# Side-chain choices in a minibinder against the ribonuclease P protein

The target is the ribonuclease P protein component from Actinomycetes.

Target sequence: MLPTRHRMTKSSEFRQTVKRGVRTTHADLVIHLRRGCPDSACEQVEGPKVGLIVGKSVGGAVVRHRVSRRLRHAAAELLPKLEPVDRMVIRALPSSSTALSASLRQQLRDGIDRSARRQEPAAERQR

Starting binder sequence: QKFNPSGEYEEEVGLVFYLGQYVTVNGKRYEVDIIYDRNKRIYRAYAKDKDEEVVADATSKSSTAQAVFDKIIAKLQ

All structures and effects described here are computed predictions, and none has been confirmed by experiment.

## Contacts around the target's Phe14, Arg15 and Lys19

The first design carries D57K, which leaves predicted binding about the same. Asp57, on binder strand 6, forms a salt bridge with target Lys19, whereas lysine puts a like charge beside it. Binder Glu8 also loses its hydrogen bond to target Ser57. Since even a charge reversal is tolerated, the bridge probably contributes little. The starting design remains the current lead.

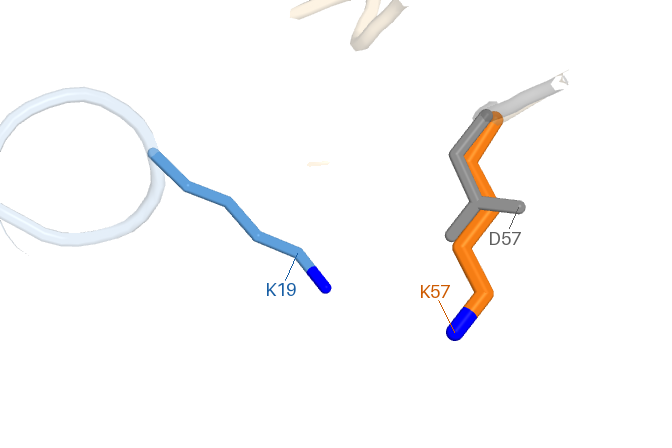
D57K beside target Lys19, with the old side chain in gray, the new one in orange and the target in blue. Each close-up shows one of several predicted models, with close polar atoms joined by dashes; only those that persist from model to model count as bonds in the text.

E12I and V13Q together are predicted to diminish binding sharply. In this binder loop, Glu12 only grazes target Arg72, while Val13 rests against target Thr9, Ser11 and Phe14. The mutant cannot be placed reliably on the target. A polar glutamine in that packed site is the likelier cause, although the mutations are not separated.

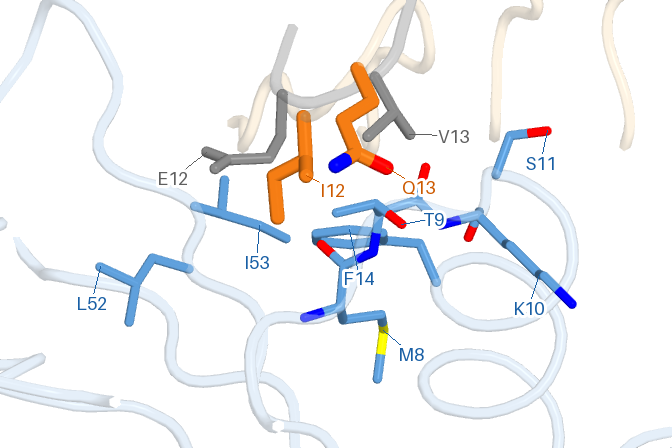
V13Q and E12I overlaid on the earlier pose, near target Thr9, Ser11 and Phe14.

The pair R44Y and E52Y is predicted to boost binding. On binder strand 5, Arg44 lies against target Arg15 despite their like charges; tyrosine keeps the packing and presumably relieves the repulsion. In a binder loop, Tyr52 lies against target Arg23, replacing the glutamate's salt bridge. Binder Asp37 gains a hydrogen bond to target Ser11, while binder Glu31 stops packing against target Arg23 and binder Lys48 loses its bond to the backbone of target Lys19. Neither tyrosine can be credited alone, and both are carried forward in the new lead.

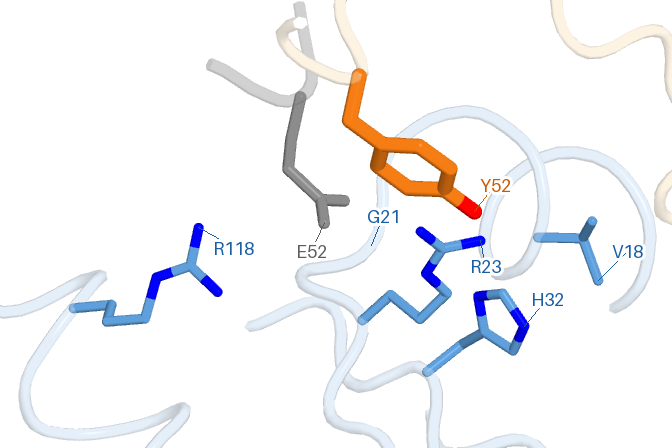
E52Y with target Arg23 and nearby Val18, Gly21 and His32.

With K48M, predicted binding is greatly diminished. Lys48, on binder strand 5, lies along target Lys19 and donates a hydrogen bond to the backbone of target Val18. The mutant yields no dependable model of the complex. Methionine has a similarly long, flexible chain but no amino group, which suggests that the charged, hydrogen-bonding tip is what matters. The current lead keeps its lysine.

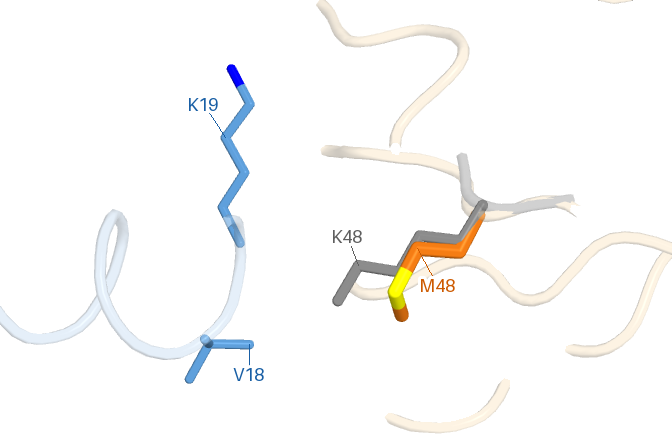
K48M superimposed on the earlier pose, beside target Val18 and Lys19.

D57P is predicted to diminish binding. The salt bridge to target Lys19 disappears, and proline makes no lasting target contact. Binder Asp33 now touches target Val18, while binder Asp37 loses its bond to target Ser11. Because lysine is tolerated at position 57, the missing bridge is an unlikely explanation. More plausibly, proline's constrained backbone and lack of an amide hydrogen disturb strand 6.

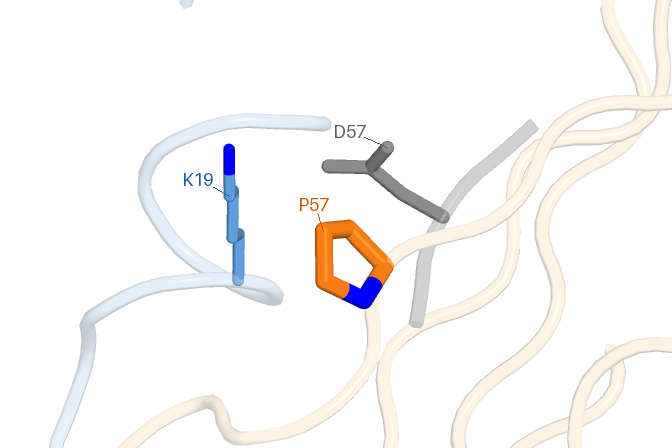
D57P next to target Lys19.

The next design, L15S, also has diminished predicted binding. Leu15, on binder strand 2, covers target Ser11 and Phe14. Serine hydrogen-bonds to the first but no longer reaches the second. Binder Glu12 gains a salt bridge to target Arg72, and binder Tyr46 a contact with target Arg15, yet these additions apparently cannot repay the lost hydrophobic packing.

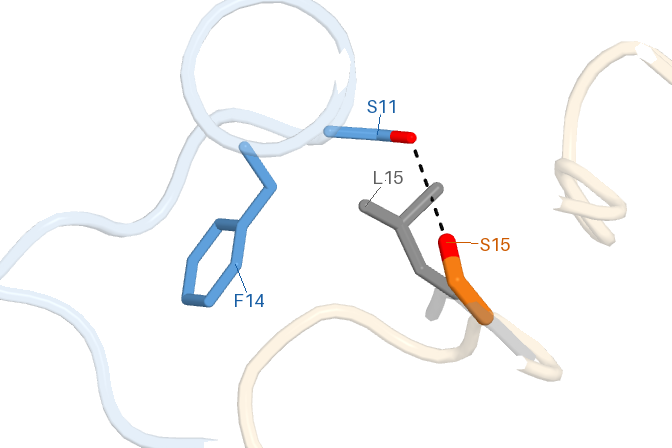
L15S facing target Ser11 and Phe14.

## The face of the binder's sheet

Combining E10D with I35K is predicted to diminish binding severely. Glu10, on binder strand 1, touches target Phe14, and Ile35, on strand 4, sits against target Arg15 and Val18. No convincing bound arrangement emerges for the mutant. Aspartate shortens the first side chain, while lysine would bring a positive charge toward the arginine; either could be responsible.

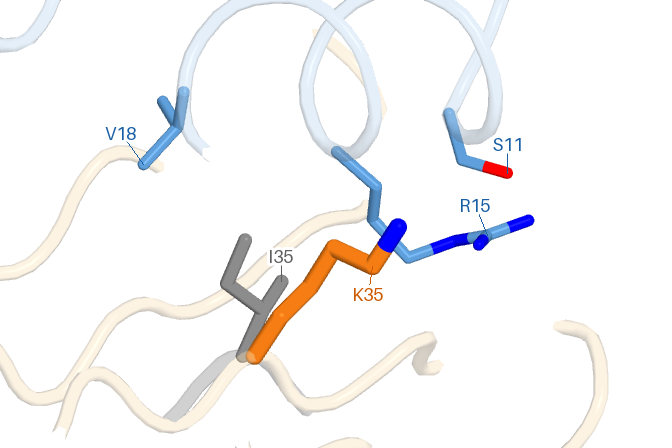
I35K laid onto the earlier pose, with target Ser11, Arg15 and Val18.

F17W with K48Y likewise gives a large predicted loss of binding. Phe17, on binder strand 2, nestles against target Phe14 and Ile53, where tryptophan may be too bulky. Tyrosine at binder position 48 may be unable to reproduce the lysine's bond to the backbone of target Val18. The mutant's placement is uncertain, but the result agrees with the sensitivity seen in K48M.

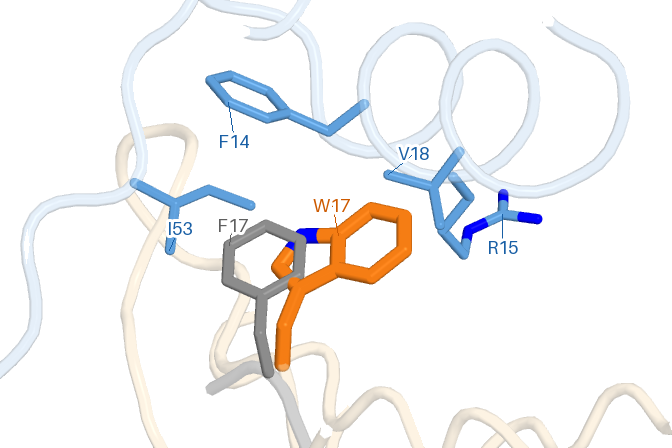
F17W overlaid on the earlier pose, among target Phe14, Arg15, Val18 and Ile53.

When L19I accompanies Y44V, binding is predicted to diminish steeply. In the current lead, Leu19 on binder strand 2 meets target Arg91, and binder Tyr44 meets target Arg15. The mutant has no trustworthy pose. Both replacements branch close to the backbone, which generally suits a strand, but valine has far less reach than tyrosine and isoleucine presents a different shape from leucine.

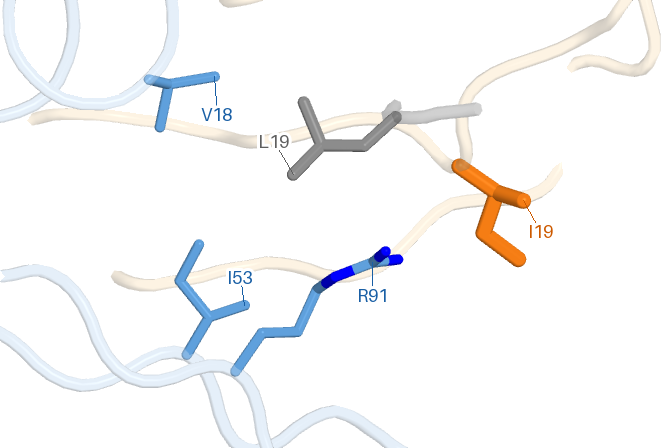
L19I placed on the earlier pose, near target Val18, Ile53 and Arg91.

L15R and Y44R are predicted to diminish binding greatly. They replace the binder leucine on target Ser11 and Phe14 and the binder tyrosine on target Arg15, leaving no reliably modelled complex. Two added positive charges probably suit this basic helix poorly. The starting design docks with Arg44 present, so suspicion falls on L15R or on the combination.

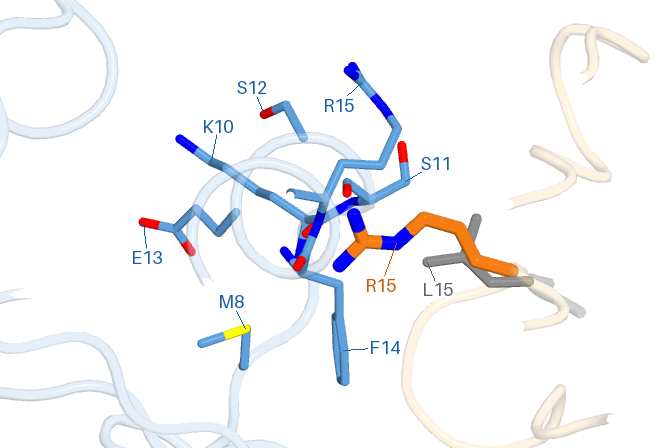
L15R superimposed on the earlier pose, near target Ser11, Phe14 and Arg15.

The single mutation Y46E strongly diminishes predicted binding. Tyr46, on binder strand 5, lies against target Lys19, and with glutamate the binder finds no well-defined position. An acid beside a lysine looks attractive, but most of a lysine side chain is hydrocarbon. The broad ring probably offers a packing surface that glutamate cannot supply.

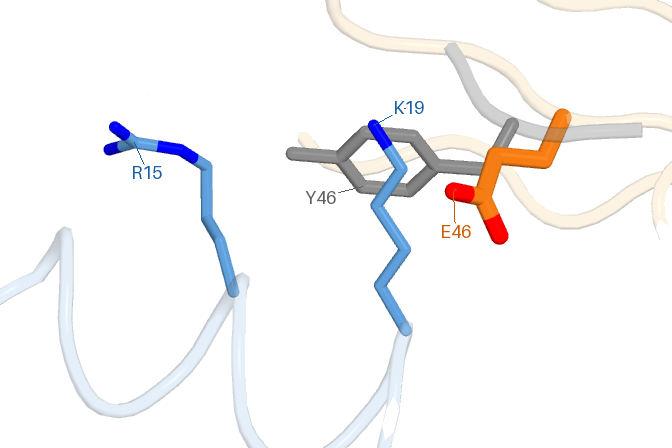
Y46E with target Arg15 and Lys19.

A design with both F17V and Y46E is again predicted to bind far more weakly than the current lead. Its contacts cannot be assigned with confidence. Valine would shrink the binder's surface against target Phe14 and Ile53, and the ring on target Lys19 is gone. Since Y46E alone causes a large loss, this design says little about valine.

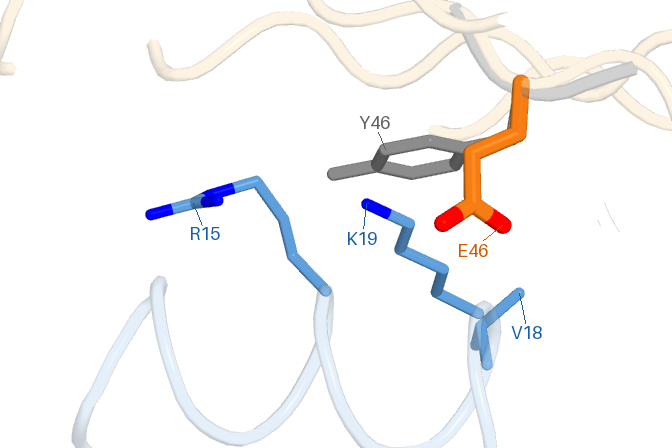
Y46E laid onto the earlier pose, beside target Arg15, Val18 and Lys19.

## Binder strand 1 and the aromatic contacts

E10W is predicted to diminish binding. Like the glutamate, tryptophan touches target Phe14, and it adds packing against target Leu52 and Val54 and a hydrogen bond to the Leu52 backbone. These contacts do not explain the loss, a reminder that a more extensive interface need not be a better one.

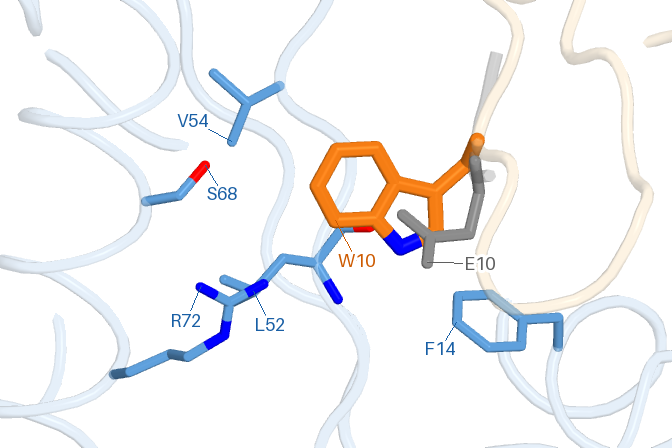
E10W among target Phe14, Leu52, Val54, Ser68 and Arg72.

Predicted binding also diminishes with E8L and Y52F. Position 8, on binder strand 1, still rests on target Gly55, and the ring at binder position 52 still meets target Arg23, although binder Asp37 loses its bond to target Ser11. Removing a negative charge near a basic surface may be costly, as may removing the tyrosine hydroxyl, but the contacts do not settle the cause.

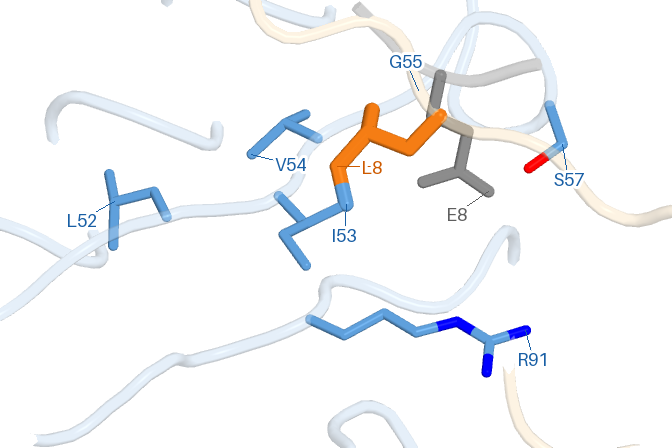
E8L near target Val54, Gly55, Ser57 and Arg91.

Y46F is predicted to boost binding. Phenylalanine keeps the contact with target Lys19 and extends it to target Val18. Binder Lys48 regains its hydrogen bond to the backbone of target Lys19, and binder Glu12 forms a salt bridge with target Arg72. Without the hydroxyl, the ring seems to settle more closely against the helix. Taken with Y46E, this points to a preference for a nonpolar ring. The design becomes the current lead.

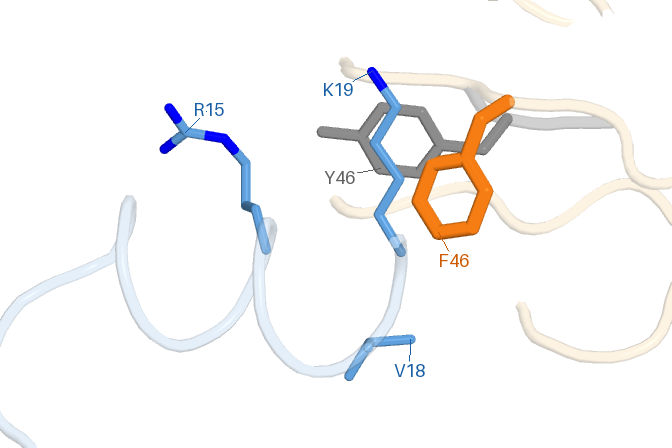
Y46F against target Arg15, Val18 and Lys19.

Introducing Y44Q greatly diminishes predicted binding. Where tyrosine packs against target Arg15, glutamine only brushes target Arg15 and Lys19. Binder Phe17 gains contact with target Val18, but binder Glu8 and Asp37 lose their hydrogen bonds to target Ser57 and Ser11, respectively. Being uncharged is apparently not enough at position 44; the flat aromatic surface probably matters too.

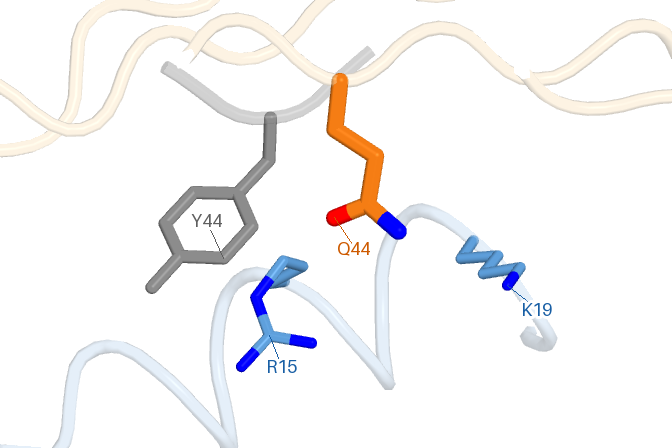
Y44Q beside target Arg15 and Lys19.

For E11S, the prediction is a large boost in binding. Glu11, on binder strand 1, has no persistent target contact, whereas serine tucks against target Phe14. Along the same strand, binder Glu8 now engages target Lys56 through a backbone-to-backbone hydrogen bond, packing and a salt bridge. The smaller residue may let strand 1 pair more closely with the target's strand. The hydrogen bonds to target Ser57 and Ser11 are lost here too, so they appear dispensable. E11S is carried forward into the current lead.

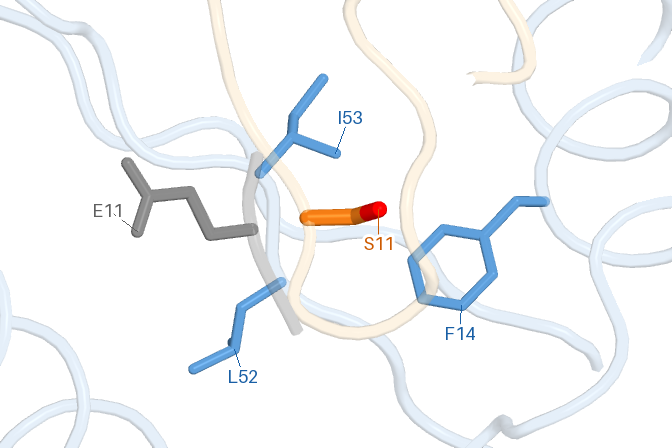
E11S near target Phe14, Leu52 and Ile53, with the old binder laid onto the new pose.

Together, F17R and L19I are predicted to diminish binding sharply. Binder Phe17 now sits among target Phe14, Val18 and Ile53, with binder Leu19 against target Arg91. The mutant cannot be docked with any certainty. Burying arginine's charge in a hydrophobic patch is a plausible cause, but both designs containing L19I fare badly, so that mutation may contribute.

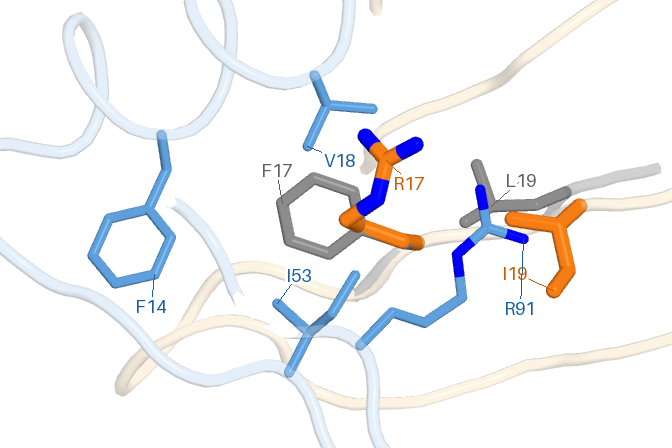
F17R and L19I overlaid on the earlier pose, with target Phe14, Val18, Ile53 and Arg91.

E10D paired with V54E is predicted to diminish binding greatly. In the current lead, binder Glu10 makes a backbone-to-backbone hydrogen bond with target Val54 and both packs against and forms a salt bridge with target Lys56. Aspartate merely skims target Phe14 and Leu52. Binder Glu8 also leaves target Lys56 and returns to Gly55 and Ser57, and binder Asp37 regains its bond to target Ser11. At binder loop position 54, glutamate keeps valine's contact with target Lys19 and adds a salt bridge. The lost strand pairing probably outweighs that gain, although neither mutation is tested alone.

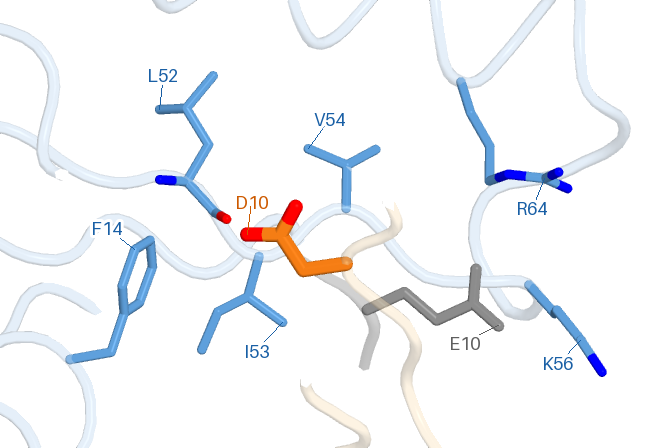
E10D with target Phe14, Leu52, Val54 and Lys56.

## The whole interface

The best design of the series carries E11S, R44Y, Y46F and E52Y. It is predicted to bind far better than the start, and its interface is modelled with confidence.

Final binder sequence: QKFNPSGEYESEVGLVFYLGQYVTVNGKRYEVDIIYDRNKRIYYAFAKDKDYEVVADATSKSSTAQAVFDKIIAKLQ

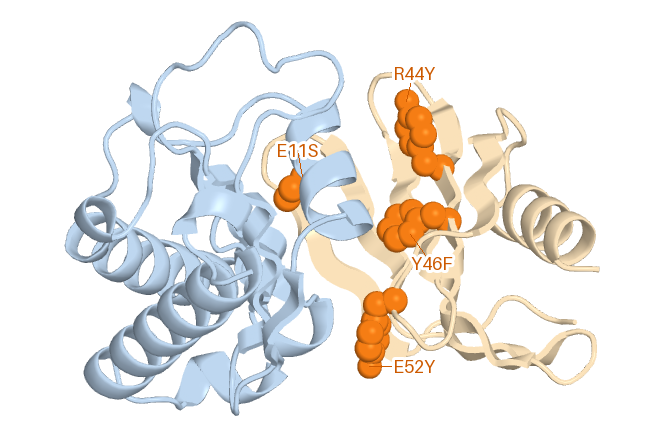
The whole final complex, with the target in pale blue, the binder in pale orange and the side chains that differ from the start as orange spheres.

The predictions favor a binder that pairs one strand with the target and covers the neighboring helix with hydrophobic and aromatic side chains. On binder strand 1, they favor a small serine at position 11 and glutamates at 8 and 10, which bond to the target's backbone and form salt bridges with its Lys56. Binder Tyr9 packs between them, but is never varied.

Around target Phe14, the favored binder residues are nonpolar Val13, Leu15 and Phe17, with Ile35 nearby on target Arg15. Of these, only Leu15 is tested alone. The evidence is clearer on binder strand 5: tyrosine at 44 against target Arg15, phenylalanine at 46 against target Val18 and Lys19, and lysine at 48 to hydrogen-bond to the helix backbone. Binder Tyr52 covers target Arg23, though its separate contribution is unknown.

The predictions disfavor polar or charged replacements at the packed positions 15, 44 and 46, removal of the lysine at 48, tryptophan at 10 and proline at 57. Although the target surface is rich in positive charge, a salt bridge to its Lys19 appears to be worth less than close packing and backbone hydrogen bonds.